# Editing a nanobody against a family 25 carbohydrate-binding module

The target is a protein from Thermoanaerobacterales containing a family 25 carbohydrate-binding module, and its sequence here may represent only one domain.

Target sequence: MYNLHPGFTISPVPSKVGEKCKIRYHGLLATSGADQVWLRTGYGTGPWQNIYDYRMNKVGPNEWEQTVEITREGQFNFCFKDSANNWDNNNGLNWSYTIRR

Starting nanobody (VHH): QVQLVEYGGGSVQAGGYLRLSCVASGSTFSNYSMGWYRQAPGKERELVASIFTDDRTYYADSVKGRFTISRDNAKNTVYLQMNSLKPEDTAVYYCAAQDSDEPNGLYWGQGTQVTVSS

Folding the sequences together gives this model.
Amino acid sequence: MYNLHPGFTISPVPSKVGEKCKIRYHGLLATSGADQVWLRTGYGTGPWQNIYDYRMNKVGPNEWEQTVEITREGQFNFCFKDSANNWDNNNGLNWSYTIRR
Amino acid sequence: QVQLVEYGGGSVQAGGYLRLSCVASGSTFSNYSMGWYRQAPGKERELVASIFTDDRTYYADSVKGRFTISRDNAKNTVYLQMNSLKPEDTAVYYCAAQDSDEPNGLYWGQGTQVTVSS
Repeated sequence: MYNLHPGFTISPVPSKVGEKCKIRYHGLLATSGADQVWLRTGYGTGPWQNIYDYRMNKVGPNEWEQTVEITREGQFNFCFKDSANNWDNNNGLNWSYTIRR
Repeated sequence: QVQLVEYGGGSVQAGGYLRLSCVASGSTFSNYSMGWYRQAPGKERELVASIFTDDRTYYADSVKGRFTISRDNAKNTVYLQMNSLKPEDTAVYYCAAQDSDEPNGLYWGQGTQVTVSS
């Protein structure tokens, strides 16, 4: 695909409702000097449902962190944006995990 | 909604330079993050450089110090200055745009061939 090196880690890998997953971000927005990174989450395979923007915490040079709780089964989606409305979203494909009850 | 046309590709000897340009039409250019991608035969298309709506830039490690991305919003144009070219830079180069308000995908140009001979 177009961006073969996603600039984040996620632990644990999301799989079940109720899990709390820590996301560390060091991707394009961070390395290009964003003042603030936001994590956008949503659910579903069509238009996203339950969209929320989490303000990420800066934890080092070019390192941002946030923990999210998985609240719905199905497809959990996420991407990143900055304060200047720039996106790191896998060229519009985003990133997703399948969530079970 | 935006059309992109690349110019400036061609053949050059190793150590040479080329300047690519990409002209956008059909939308407000300043609202787009712009990028250059390249694809060599048998390889995946890769991001080479980006310039964001606030003029911050990103460069792939393989081109840092050799390539410079810039934009001229008055001319709806993004540029890639490619210096110290290597045979490994041989690829089709694509201009890409992402709408900051509707980031569902990228708009692509048709591509322009860059060939660097030893």

The site spans the target's helical patch around Leu28 and Ser32 and its strands and loops from Cys79 to Asn94. Residues are numbered sequentially along each chain, without an antibody scheme, and belong to the binder unless assigned to the target. All structures and binding outcomes are computed, and none is measured. Each candidate is made from, and compared with, the best design so far.

## Asp101His

With Asp101His in place, the binder is predicted to bind worse, and the edit is dropped. In CDR3, Asp101 hydrogen-bonds to target Asn85, whereas histidine finds no lasting partner. Ser100 also loses its hydrogen bonds to Asn85, suggesting that the short carboxylate helps position the loop.

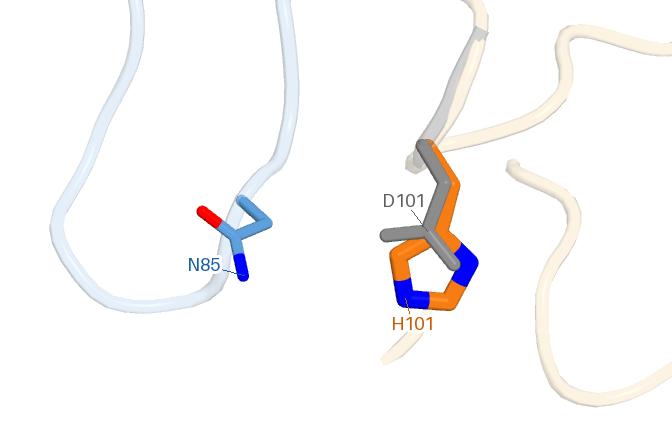
Asp101His beside target Asn85, with the old side chain gray, the new one orange and target residues blue. These views use one predicted model apiece and draw its polar contacts as dashes; the text counts only contacts that most of the models share.

## Phe52Ile/Leu106Phe

With Phe52Ile/Leu106Phe, the binder ranks far below the best design so far in predicted binding, and neither edit is kept. Phe52 in CDR2 rests against target Leu29, Ser32 and Asn86, and Leu106 in CDR3 against target Asn91. The candidate cannot be placed reliably, so its contacts are unknown and neither edit can be singled out.

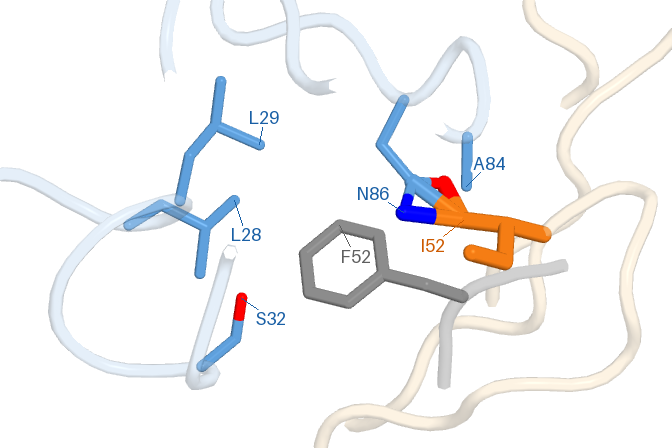
Phe52Ile near target Leu28, Leu29, Ser32, Ala84 and Asn86.

## Thr53Ile

Thr53Ile gives a predicted gain in affinity and is carried forward. In CDR2, isoleucine gives up threonine's side-chain hydrogen bond to target Asn86 but keeps the backbone one. The hydroxyl thus appears dispensable. A larger nonpolar branch may cover this surface better, although the contact change alone does not explain the gain.

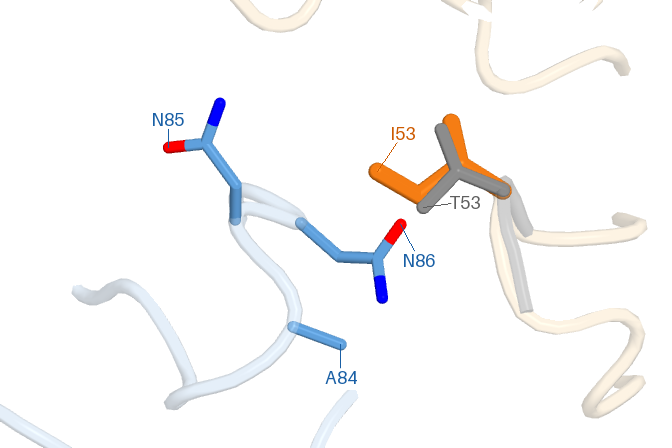
Thr53Ile beside target Ala84, Asn85 and Asn86.

## Asp101Glu/Leu106Ala

With Asp101Glu/Leu106Ala in place, the binder is expected to bind far worse, and both edits are discarded. Glutamate retains the charge but loses the bond to target Asn85, as does the Ser100 backbone, so side-chain length may matter. Ala106 still touches target Asn91, and framework Trp108 joins it, but framework Tyr37 loses its hydrogen bond there.

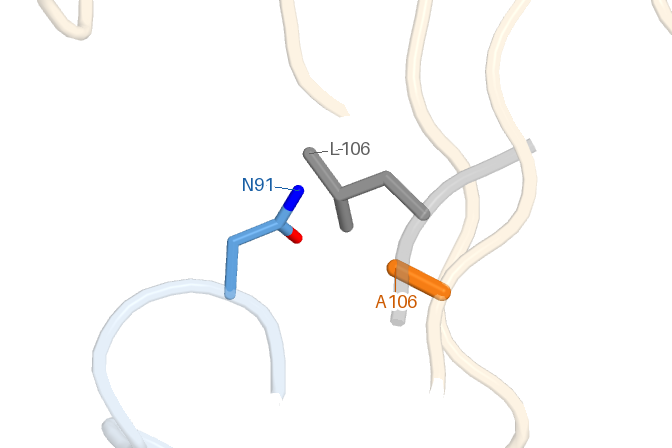
Leu106Ala beside target Asn91.

## Gln98Arg/Asp101Phe/Pro103Thr

Gln98Arg/Asp101Phe/Pro103Thr ranks far lower in predicted binding and is set aside. It replaces CDR3 residues that hold target Asn89, Asn85 and Trp87, and no dependable complex emerges. Phenylalanine cannot reproduce aspartate's side-chain hydrogen bond, but its share of the loss is unresolved.

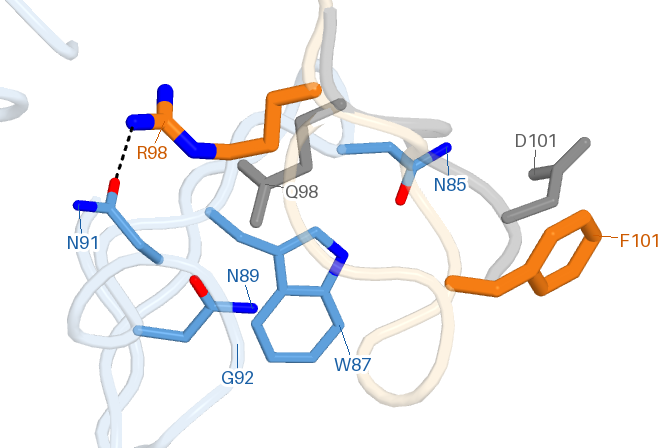
Gln98Arg and Asp101Phe near target Asn85, Trp87, Asn89 and Asn91.

## Arg56Tyr/Tyr58Ser/Asn104Ser

Arg56Tyr/Tyr58Ser/Asn104Ser brings a large predicted loss of affinity and is not retained. In CDR2, Arg56 forms a salt bridge with target Asp82 and hydrogen bonds to target Leu29 and Ser32, while Tyr58 covers target Leu28. Asn104 in CDR3 is peripheral. The new binding geometry is uncertain, but losing both the charge and the ring at 58 could account for the result.

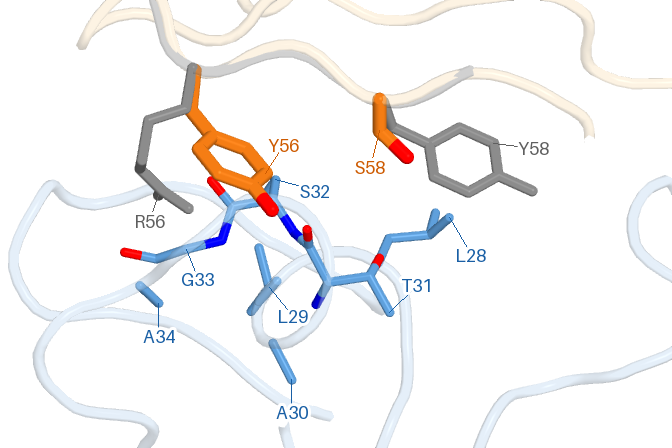
Arg56Tyr and Tyr58Ser near target Leu28 to Ala34, with the variant laid onto the earlier design's pose.

## Gln98Asn/Pro103Thr/Leu106Phe

With Gln98Asn/Pro103Thr/Leu106Phe in place, the binder is predicted to bind better, and all three edits are carried forward. Asn98 keeps the hydrogen bond to target Asn89 and adds one to the backbone of target Trp87. Thr103 preserves proline's contacts, reaches target Cys79, and bonds through its backbone to target Asn94. Phe106 extends from target Asn91 to Gly92.

Framework Glu44 and Trp108 gain contacts with target Leu4 and Asn91 respectively, while CDR2 loses contacts with target Leu29 and Ser32. A closer CDR3 fit seems to outweigh that cost, though the credit belongs to the combination.

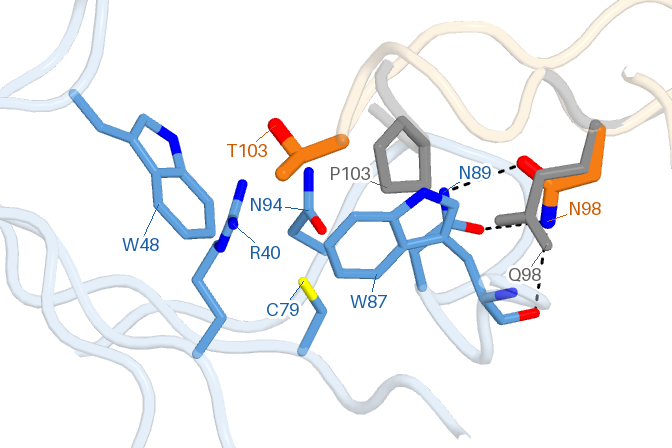
Pro103Thr and Gln98Asn near target Cys79, Trp87, Asn89 and Asn94, with the old binder laid onto the new pose.

## Arg56Gln/Asp99Asn

With Arg56Gln/Asp99Asn, predicted binding falls far below the best design so far, which stands. No trustworthy placement is found. Asp99 in CDR3 only grazes target Trp87, whereas neutral glutamine cannot replace Arg56's salt bridge to target Asp82. The arginine edit is therefore the likelier cause, although it is not isolated.

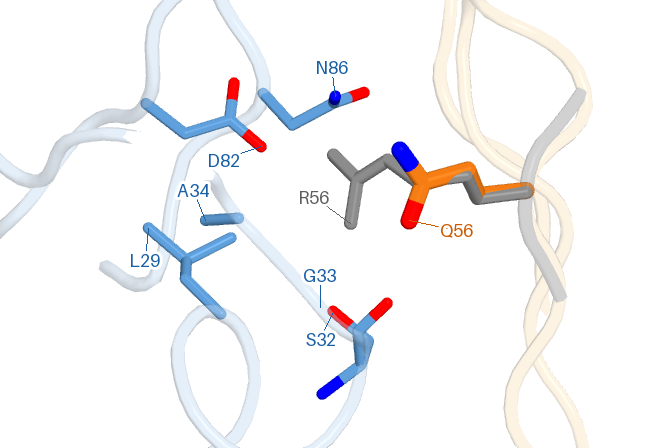
Arg56Gln near target Ser32, Gly33 and Asp82, with the variant laid onto the earlier design's pose.

## Asp54Leu

Asp54Leu makes no real difference to predicted affinity and is not adopted. Leucine keeps this CDR2 position's contact with target Ala84 but loses its hydrogen bond to target Asn86, while Arg56 gains contact with target Ser32 and Ala34. The changes may offset each other, and the negative charge appears unnecessary.

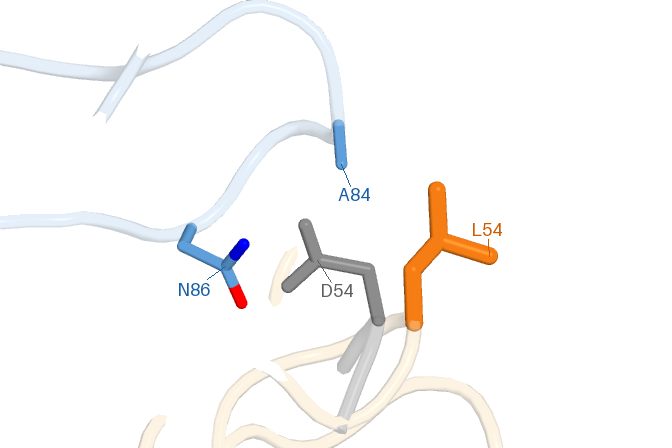
Asp54Leu beside target Ala84 and Asn86.

## Asn98Gln/Glu102Tyr/Phe106Gly

With Asn98Gln/Glu102Tyr/Phe106Gly in place, modelled binding is far weaker, and the edits are dropped. Gln98 preserves asparagine's hydrogen bonds, and CDR3 position 102 remains marginal. Gly106 trades the ring's cover of target Asn91 and Gly92 for a backbone hydrogen bond, and Tyr37 loses its bond to Asn91. Removing the ring is a plausible cause.

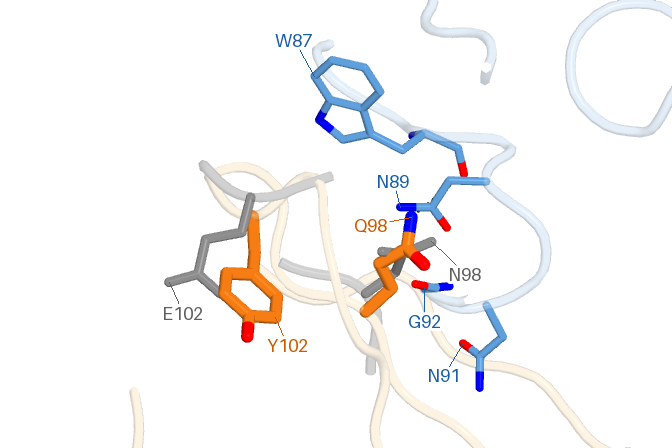
Asn98Gln and Glu102Tyr near target Trp87, Asn89, Asn91 and Gly92.

## Asn104Ser

With Asn104Ser, the binder ranks alongside the best design so far in predicted binding, so asparagine stays. Serine turns a glancing contact into a hydrogen bond with target Asn94. Neighbouring Thr103 gains a bond to target Arg40 but loses its hold on target Cys79, Trp87 and Asn94, apparently cancelling the benefit.

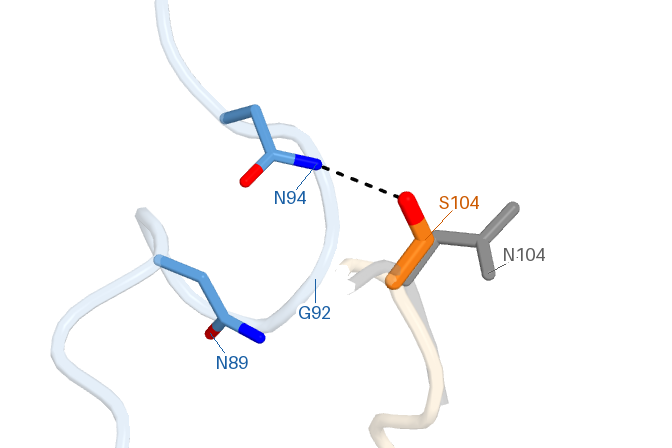
Asn104Ser beside target Asn89, Gly92 and Asn94.

## Ser50Asn/Glu102Arg

Ser50Asn/Glu102Arg yields a predicted gain in affinity, and both edits are carried forward. CDR2 position 50 loses its faint contact with target Leu28, and Arg102, like glutamate, only brushes target Trp87 and Asn89. Asp54 and Arg56 lose hydrogen bonds to target Asn86 and Ser32 respectively. The contacts do not explain the improvement.

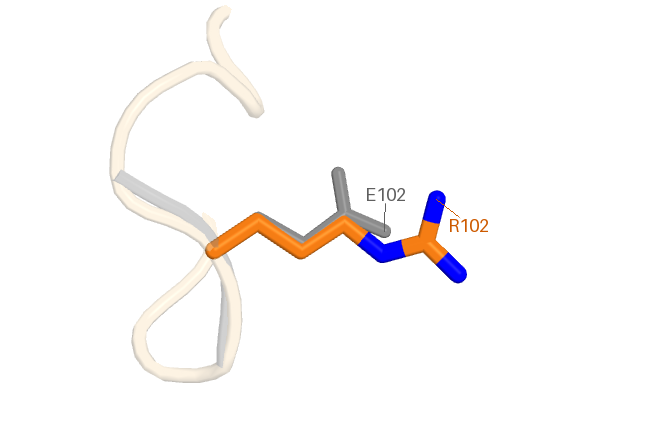
Glu102Arg, with no target residue close enough to be drawn.

## Tyr58Met/Asn98Gly/Thr103Ser

With Tyr58Met/Asn98Gly/Thr103Ser in place, the binder is expected to bind far worse, and none of the edits is kept. Methionine still meets target Leu28, but Gly98 loses the hydrogen bonds to target Trp87 and Asn89. Ser103, lacking threonine's methyl group, no longer reaches target Cys79 or Asn94. A looser CDR3 may outweigh the contacts gained elsewhere.

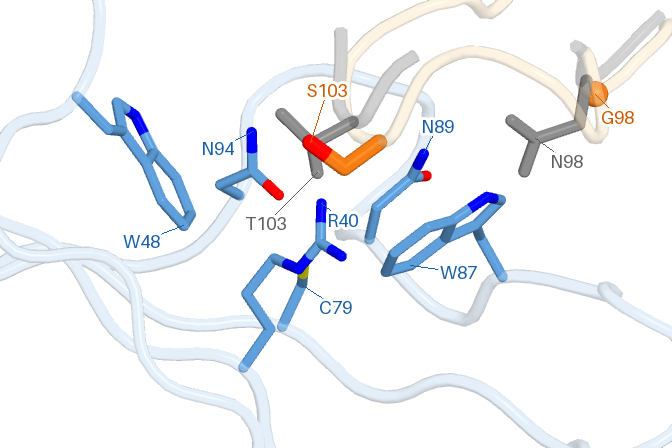
Thr103Ser and Asn98Gly near target Cys79, Trp87, Asn89 and Asn94.

## Asn98Gln/Thr103Pro/Phe106Gly

Asn98Gln/Thr103Pro/Phe106Gly ranks far lower in predicted binding and is discarded. The longer Gln98 keeps target Asn89 but exchanges target Trp87 for Asn91. Pro103 gives up target Cys79 and Asn94, Gly106 scarcely meets target Asn91 and Gly92, and Tyr37 again loses its hydrogen bond. Contacts recovered by CDR2 seem unable to compensate.

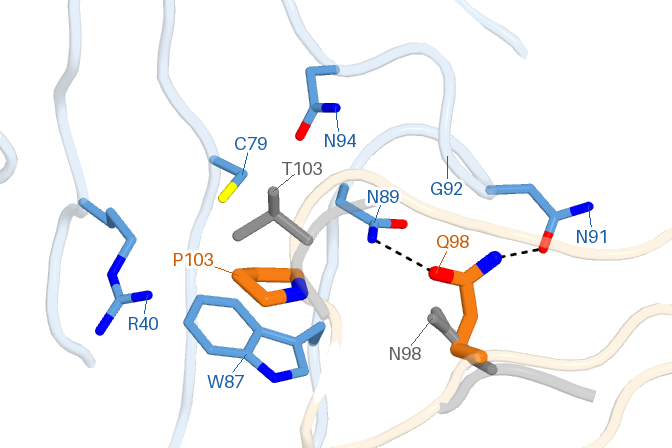
Thr103Pro and Asn98Gln near target Cys79, Trp87, Asn89, Asn91 and Asn94.

## Asp54Val/Phe106Lys

Asp54Val/Phe106Lys causes a large predicted loss of affinity and is not retained. Valine still touches target Ala84. Lys106 hydrogen-bonds to target Asn91 but leaves target Gly92, while Tyr37 loses its bond to Asn91 and Asn98 its bond to target Trp87. Since leucine was tolerated at 54, the flexible, charged lysine is the likelier cause.

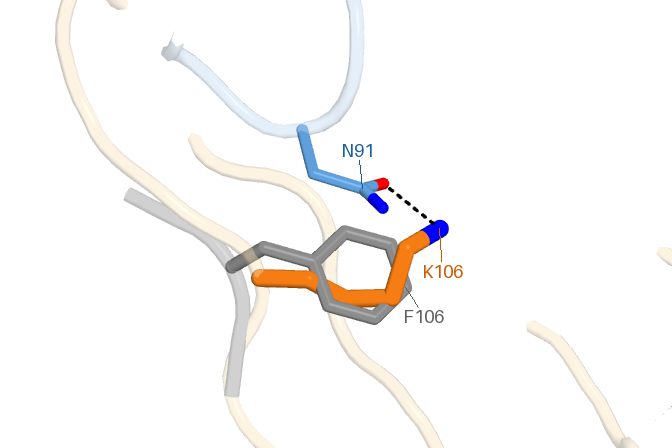
Phe106Lys beside target Asn91, with the old binder laid onto the new pose.

## Ser33Asn/Tyr58Ser/Ser100Val

With Ser33Asn/Tyr58Ser/Ser100Val in place, predicted binding is far weaker, and the edits are dropped. Asn33 in CDR1 gains a hydrogen bond to target Asn86, but Ile53 loses contact there, perhaps through crowding. Ser58 is too short to cover target Leu28, and Val100 keeps its backbone bond to target Trp87 while leaving target Asn85. The loss may have several sources.

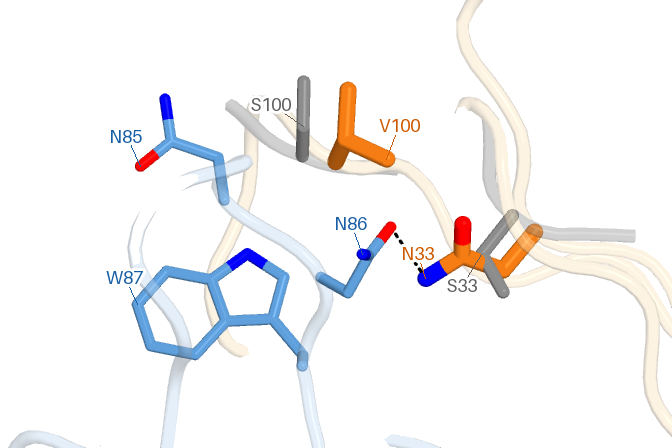
Ser100Val and Ser33Asn beside target Asn85, Asn86 and Trp87.

## Phe52Thr/Phe106Gly

With Phe52Thr/Phe106Gly, predicted binding lies far below the best design so far, which is unchanged. The edits remove the ring spanning target Leu28, Ser32 and Asn86 and the ring covering target Asn91 and Gly92. No credible complex results, consistent with a loss of packing on both sides of the site.

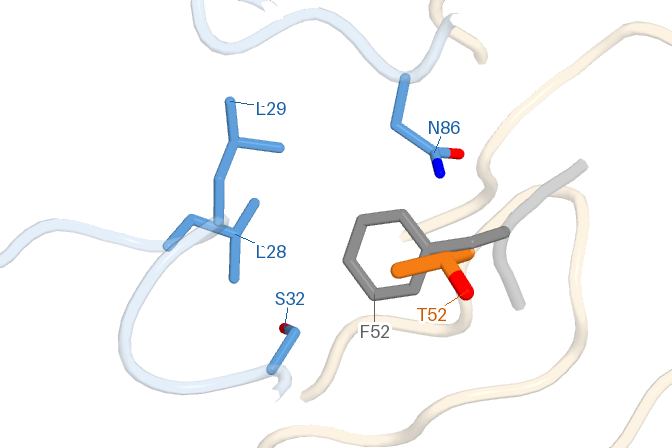
Phe52Thr near target Leu28, Leu29, Ser32 and Asn86.

## Phe52Leu

Phe52Leu gives a predicted loss of affinity and is not adopted. Leucine retains target Asn86 but reaches neither target Leu28 nor Ser32. Asn50 takes over from framework Leu47 against target Leu28. This isolated edit suggests that hydrophobicity is insufficient without the ring's breadth, in keeping with the isoleucine and threonine candidates.

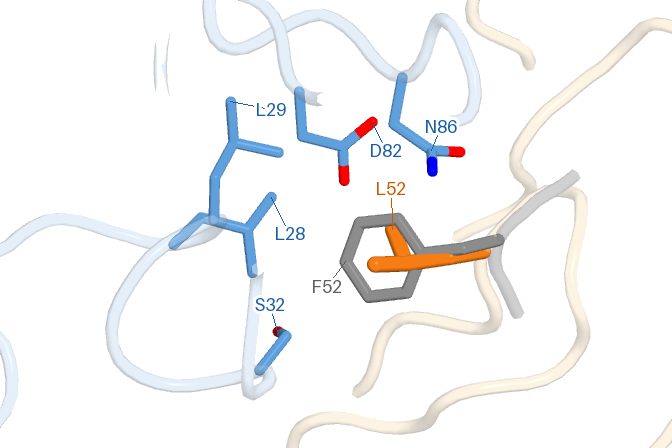
Phe52Leu near target Leu28, Ser32 and Asn86.

## What the predictions favor

The best design overall carries Ser50Asn/Thr53Ile/Gln98Asn/Glu102Arg/Pro103Thr/Leu106Phe. It is predicted to bind far better than the starting nanobody, and its interface is modelled with confidence.

Final sequence: QVQLVEYGGGSVQAGGYLRLSCVASGSTFSNYSMGWYRQAPGKERELVANIFIDDRTYYADSVKGRFTISRDNAKNTVYLQMNSLKPEDTAVYYCAANDSDRTNGFYWGQGTQVTVSS

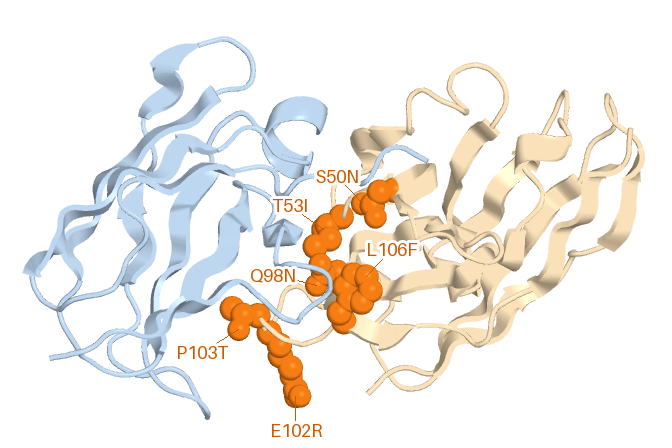
The final complex, with the target pale blue, the binder pale orange and side chains that differ from the start as orange spheres.

In CDR2, the predictions favor a broad aromatic at 52, nonpolar isoleucine at 53 beside target Asn86, and arginine at 56 opposite target Asp82. Tyr58 and framework Leu47 supply cover for target Leu28. In CDR3, they favor the combination of a short amide at 98 for target Trp87 and Asn89, threonine at 103 for target Cys79 and Trp87, and phenylalanine at 106 over target Asn91, which Tyr37 and Trp108 also engage. Small Ser100 lies against target Asn85. Asn50 and Arg102 help as a pair for unexplained reasons, while positions 54 and 104 tolerate some change.

The predictions argue against shrinking Phe52, removing the charge at 56, or placing a tiny or charged residue at 106, although only the first is tested alone. They also discourage replacing Asp101, even though it is not among the final design's main contacts. A new hydrogen bond offers little predicted benefit here when it comes at the expense of neighbouring packing.